User: The target is a bacterial nitrogenase-associated protein.

Target sequence: MAAVDFYEKPGCIGNAKQKRFLWNAGHVLTVHNLLTEPWTPETLRPFFGDLPVSDWFNPTAPPITRGEICPQRIEADAALLAMVGQLILIRRPLLQVGDRKMAGFDLAVIDRWVGLAADSDWKQDVQTCPRTASSSSS

Starting nanobody, numbered sequentially along the chain: QVQLQESGGGLVQAGGSLRLSCAASGSTISTLDNGWYRQAPGKEREFVAAIFDEGDTVYADSVKGRFTISRDNAKNTVYLQMNSLKPEDTAVYYCAVVLLSPIIKLYWGQGTQVTVSS

A model of the two together, with the target as the first chain:
């Protein structure tokens, strides 16, 4: 059982499924609205760790889906400033447990980190999630 | 193409104040994200403050309550008022703007030296 700070977009179906996996494993969630959090570049940066800058972005954000923003050619300072100015650009969810911070929700990684329930339902839900299966993995 | 010119740096005693200016040309700054960064010798550049198109501001924890960012749209200029200066504030200060369309691009000024003596 861990105390998890979960930063979400309210009403996002994917974030709701992710919270359910954590709740079913017995974790205690404090849910935050990512889109109203008083982010600064300094408070945001640690969630991304060693991820490439292109992986810091929410790929479904309208500026990205309309081709107005290309994440592959942005330096870190520009990305952070743009994200603080438009919070919809930030990859969701952001997670914190104690001093550890993470962006995104990979069930295998989360299970190793804090533990998930051992029943087969979450393994089936992961395999049917369209976000990963509907795009090429490259 | 955006050009940024910083001014207002200098030598000041601890506890003193300076006001930095960043005059922009080639774009209207009221439609851009505007920021101040600083770099001390041997250290990585760090965020100081930003002002966004709606007028919202954010500050690094190390400068909250001492520094104020503002914008004069008529002069196309961004300011950083620095009060209660400490020796730890010694750095080259850079103005930056982010242009979001058609691609995100970050523009930097040349920098202005701020030195705080005890």
């Amino acid at each position: 059982m861990a105390a998890v700070d979960f930063y979400e977009k309210p009403g996002c179906i994917g974030n709701a499924k992710q919270k359910r996996f954590l709740w079913n494993a017995g974790h205690v969630l404090t849910v935050h609205n990512l889109l109203t959090e008083p982010w600064t570049p300094e408070t945001l940066r640690p969630f991304f760790g060693d991820l490439p800058v292109s992986d810091w972005f929410n790929p479904t954000a309208p500026p990205i889906t309309r081709g107005e923003i290309c994440p592959q050619r942005i330096e870190a300072d520009a990305a952070l400033l743009a994200m603080v100015g438009q919070l919809i650009l930030i990859r969701r969810p952001l997670l914190q447990v104690g001093d550890r911070k993470m962006a995104g929700f990979d069930l295998a990684v989360i299970d190793r980190w804090v533990g998930l329930a051992a029943d087969s339902d979450w393994k089936q839900d992961v395999q049917t999630c369209p976000r990963t299966a509907s795009s090429s993995s490259s | 193409q955006v050009q940024l010119q910083e001014s207002g740096g200098g030598l000041v005693q601890a506890g003193g104040s300076l006001r930095l200016s960043c005059a922009a040309s080639g774009s209207t700054i009221s439609t851009l994200d505007n920021g101040w960064y600083r770099q001390a010798p041997g250290k990585e550049r760090e965020f100081v403050a930003a002002i966004f198109d709606e007028g919202d501001t954010v500050y690094a924890d190390s400068v909250k309550g001492r520094f104020t960012i503002s914008r004069d749209n008529a002069k196309n200029t961004v300011y950083l008022q620095m009060n209660s200066l400490k020796p730890e504030d010694t750095a080259v200060y850079y103005c930056a703007v982010v242009l979001l369309s058609p691609i995100i691009k970050l523009y930097w000024g040349q920098g202005t030296q701020v030195t705080v003596s005890s």

Model: Every structure and outcome discussed here is a computational prediction, not a measurement.

User: The first round is D33H, in the binder's CDR1. What happens?

Model: The modelled interface improves greatly, and this design becomes the template. D33 lies against the target's L81, while H33 touches both L81 and G85 on the same helix. A largely neutral ring probably suits this nonpolar surface better than a carboxylate, which is costly to shield from water.

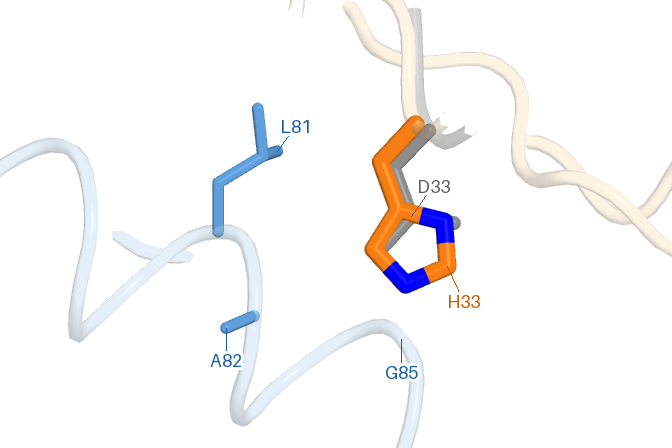
D33H beside the target's L81, A82 and G85, with the old side chain gray, the new one orange and target residues blue. Only one of the repeated predictions is pictured each time, with dashes for its possible hydrogen bonds; a bond that most other predictions lack is treated as absent in the text.

User: What about L106F, in CDR3?

Model: The modelled interface deteriorates, so L106 stays. Leucine rests against the target's E75, D77 and A78, whereas phenylalanine keeps E75 and A78 but loses D77. A rigid ring may fit the start of this helix less well than an aliphatic chain.

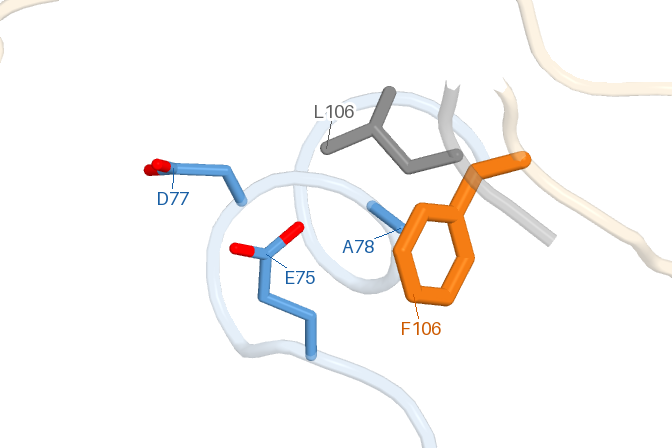
L106F with the target's E75, D77 and A78.

User: How does F52H, in CDR2, fare?

Model: It makes the modelled interface deteriorate and is dropped. F52 covers the target's L81, V84 and G85. Histidine touches only G85, hydrogen bonding to its backbone. The binder's H33 trades L81 for A82 and Q86, and its V58 and Y37 lose V84 and D77, respectively. The new bond apparently cannot make up for putting a polar ring on a hydrophobic patch.

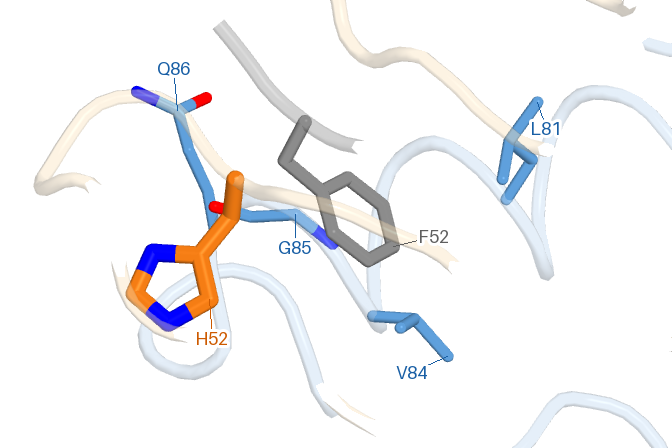
F52H with the target's L81, V84, G85 and Q86.

User: And F52V together with V98P and L106T, both in CDR3?

Model: The modelled interface deteriorates sharply, and none is kept. V52 reaches only the target's G85, while P98 touches L81 as valine does. T106 replaces leucine's packing against E75, D77 and A78 with a hydrogen bond to the A78 backbone. The binder's L100 also loses the target's A82. Reduced nonpolar coverage is a plausible cause, and proline may constrain CDR3, but no single mutation can be blamed.

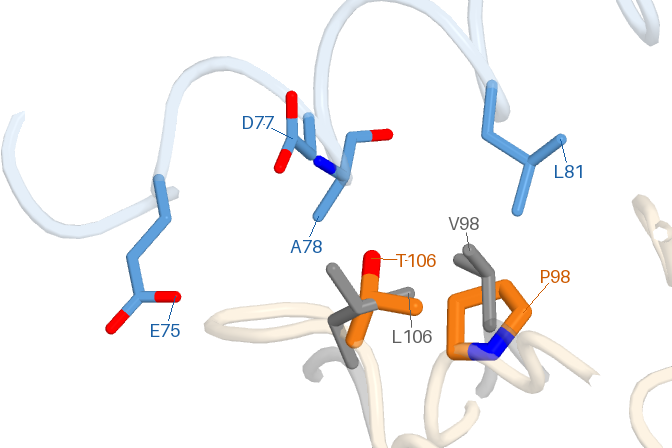
L106T and V98P with the target's E75, D77, A78 and L81.

User: What does V58T do in CDR2?

Model: Here the modelled interface deteriorates, and the template keeps valine. Both side chains touch the target's V84, and threonine adds a hydrogen bond to the backbone of the target's W39. The contacts alone don't explain the decline, though partly burying a hydroxyl may cost more than that bond returns.

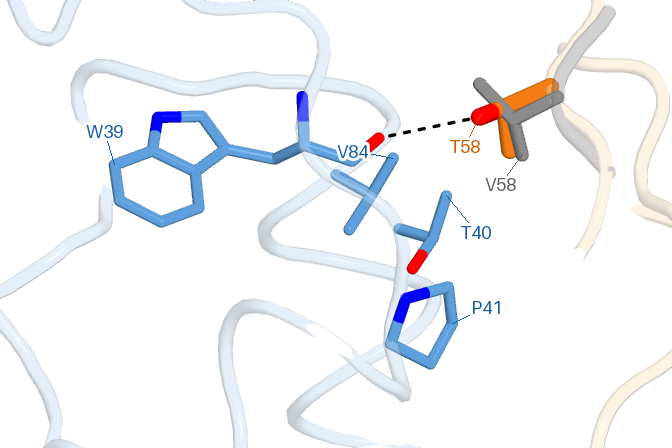
V58T with the target's W39, T40, P41 and V84.

User: How does V98L turn out?

Model: The modelled interface improves, so L98 joins H33 in the template. Valine touches only the target's L81, but leucine spans A78, L81 and A82. Its extra length probably fills the space over the small alanines, outweighing the contacts that the binder's H33 and L106 lose with G85 and E75.

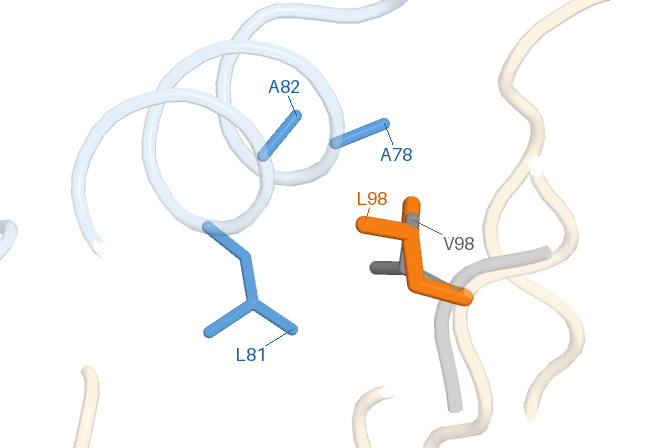
V98L with the target's A78, L81 and A82.

User: What comes of E54D in CDR2, with L99I and I104L in CDR3?

Model: The modelled interface is essentially unchanged, and so the template stands. Binder positions 54 and 99 have no steady contact before or after. L104 retains isoleucine's contacts with the target's I69 and I74 but loses A78 and A82. Meanwhile, the binder's P102 gains a backbone hydrogen bond with the target's C70, and its Y37 leaves D77. These gains and losses may cancel.

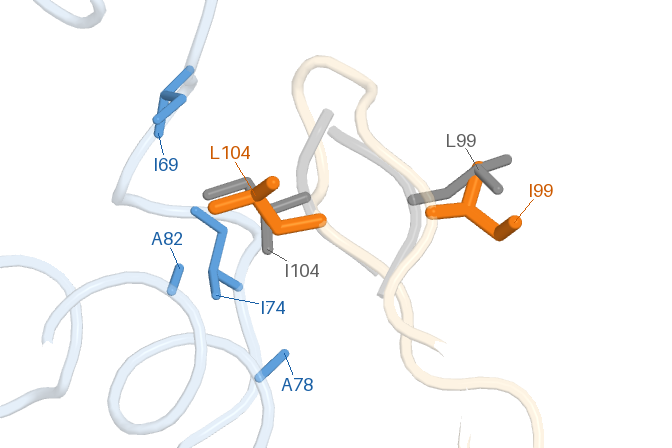
I104L and L99I with the target's I69, I74, A78 and A82.

User: And I104L by itself?

Model: Again the modelled interface holds level, and I104 remains. Leucine keeps the target's I69, I74 and A82, giving up only A78, and the backbone bond from the binder's P102 to C70 reappears. This hydrophobic patch between loop and helix seems to accept either isomer.

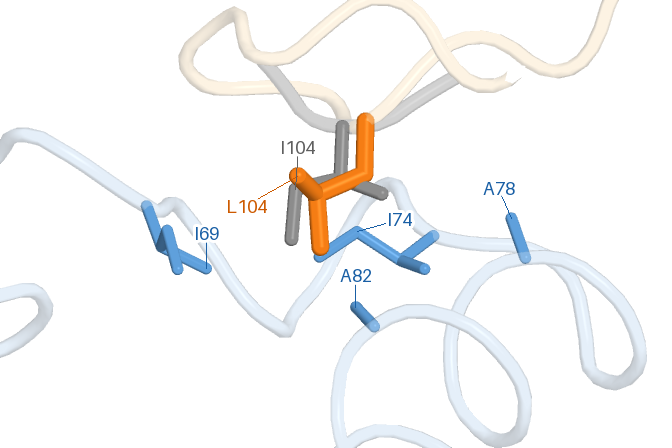
I104L with the target's I69, I74, A78 and A82.

User: Does E54N make a difference?

Model: No appreciable change appears in the modelled interface, so it is not adopted. Neither glutamate nor asparagine has a steady contact with the target, which probably explains why removing the charge matters so little.

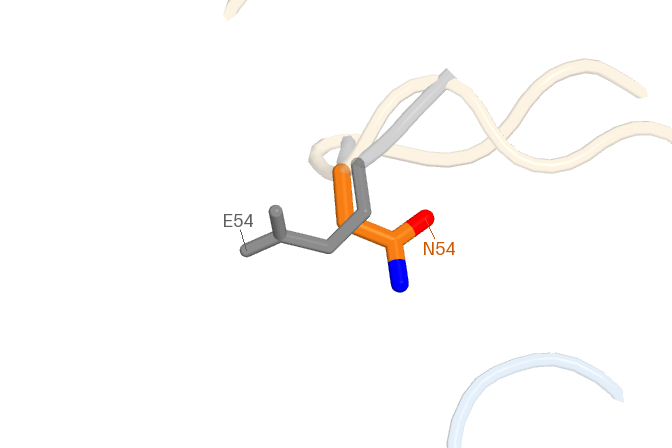
E54N, with no target residue near enough to be drawn.

User: What is the result of F52L?

Model: The modelled interface stays about the same, and F52 is retained. Leucine loses the target's L81 and V84 and keeps G85, which the binder's H33 now touches again. Histidine at 52 sheds the same contacts and does worse, although on an earlier template. That suggests a sizeable nonpolar side chain matters more here than those particular contacts.

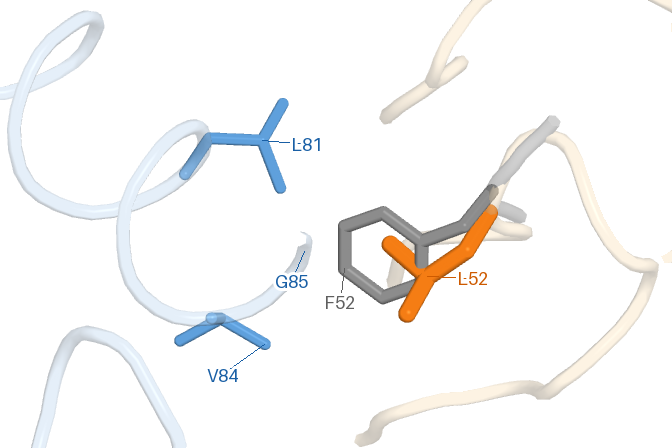
F52L with the target's L81, V84 and G85.

User: How about L98W?

Model: With tryptophan the modelled interface deteriorates, so leucine stays. W98 touches the target's L81 but loses A78 and A82. The surroundings rearrange too: the binder's Y37 and F47 gain L81, while its F52 loses L81 and its I104 loses I69. The indole is probably too bulky for a space that leucine fills better than valine.

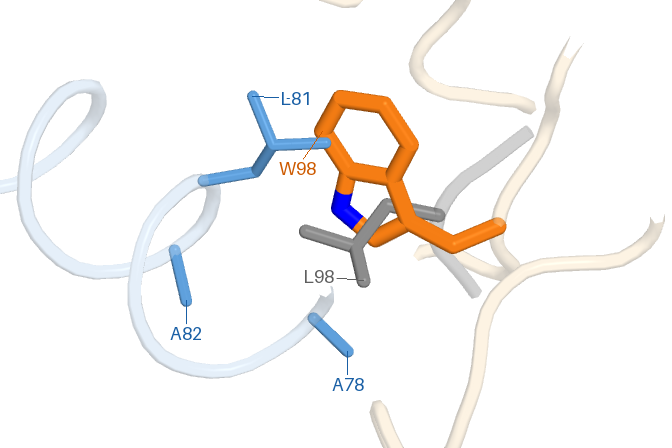
L98W with the target's A78, L81 and A82.

User: What follows from I104V?

Model: The modelled interface neither improves nor deteriorates noticeably, leaving the template as it is. Valine holds on to the target's I69 and I74 but no longer reaches A78 or A82, and the binder's Y37 loses D77. As with leucine, keeping contact with the target's loop seems to be enough.

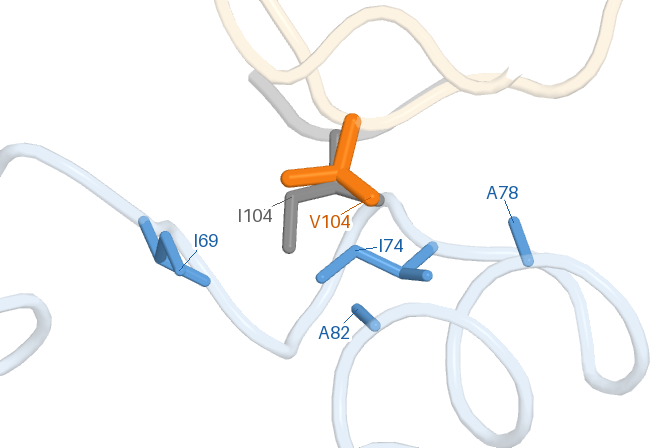
I104V with the target's I69, I74, A78 and A82.

User: What happens with V58L, I104F and L106H together?

Model: The modelled interface deteriorates severely, and all three are discarded. In the template, V58 touches the target's V84, I104 touches I69, I74, A78 and A82, and L106 touches D77 and A78. The variant's placement on the target is too uncertain to assign new contacts, so the cause cannot be traced to any one mutation.

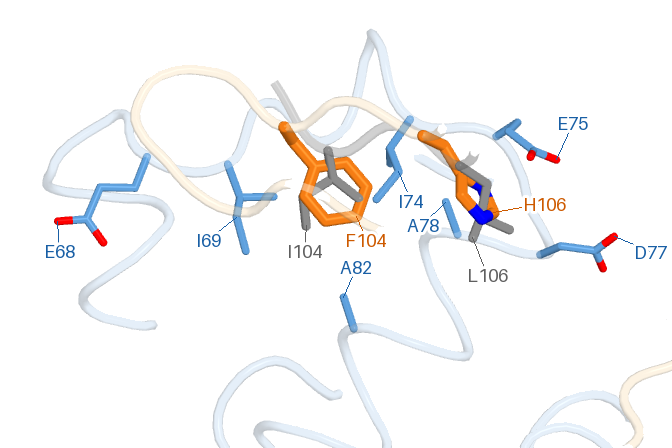
I104F and L106H with the target's E68, I69, I74, E75, D77, A78 and A82.

User: And I103L, I104Y and L106M, all in CDR3?

Model: This time the modelled interface improves, and all three enter the template. Position 103, previously without a steady contact, now touches the target's E68. Y104 gives up I74 and A78, keeps I69 and A82, and both rests against E68 and forms a backbone-to-backbone hydrogen bond with it. M106 adds L81 to leucine's D77 and A78, while the binder's L98 loses A78.

In the framework, R45 gains a salt bridge with the target's E75, and W108 also contacts E75. CDR3 may be sitting better along the target's loop, with flexible methionine following the helix, but the credit belongs to the set.

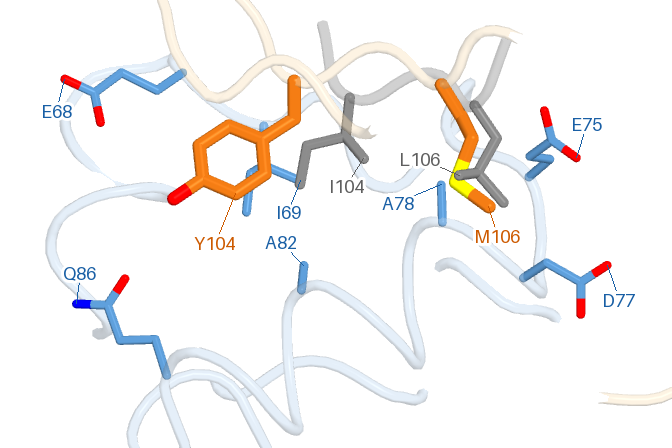
I104Y and L106M with the target's E68, I69, E75, D77, A78, A82 and Q86.

User: What about Y59G in CDR2, with L103M and Y104G?

Model: A large deterioration of the modelled interface follows, so the template is unchanged. Position 59 only grazes the target's T40 with either residue, and M103 shifts from E68 to R73. G104 loses tyrosine's packing on E68, I69 and A82 and its backbone bond, merely brushing I74, E75 and A78. The salt bridge from the binder's R45 to E75 also disappears. Glycine plausibly leaves a gap and loosens CDR3, though its effect is not isolated.

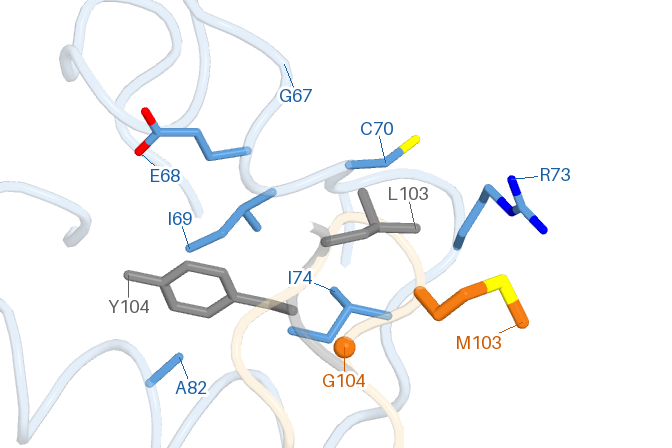
Y104G and L103M with the target's G67, E68, I69, C70, R73, I74 and A82.

User: Which design is best overall?

Model: The one carrying D33H, V98L, I103L, I104Y and L106M. Its modelled interface is greatly improved over the start and is predicted with confidence.

Its sequence is: QVQLQESGGGLVQAGGSLRLSCAASGSTISTLHNGWYRQAPGKEREFVAAIFDEGDTVYADSVKGRFTISRDNAKNTVYLQMNSLKPEDTAVYYCAVLLLSPLYKMYWGQGTQVTVSS

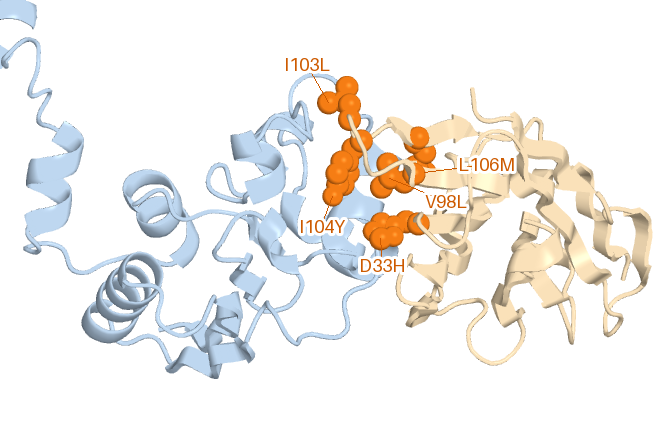
The final complex, with the target pale blue, the binder pale orange and side chains that differ from the start as orange spheres.

User: What does this target want from a binder?

Model: The predictions favor nonpolar coverage of the target's helix at A78, L81, A82, V84 and G85. On the binder, that means histidine over aspartate at 33, phenylalanine or leucine at 52, valine at 58 and leucine at 98. Position 106 does well with leucine or, in combination with L103 and Y104, methionine.

Against the target's loop around E68 and I69, binder position 104 accepts isoleucine, leucine or valine, and the best design uses tyrosine. The target's acidic E75 and D77 pair with the binder's R45, supported by W108 and Y37, while the binder's F47 rests on P41. Position 54 seems to matter little.

The predictions argue against H52 and T58 despite their added hydrogen bonds, and against the bulky rings of W98 and F106. Combinations that shrink several contacting side chains or place glycine at 104 are also disfavored.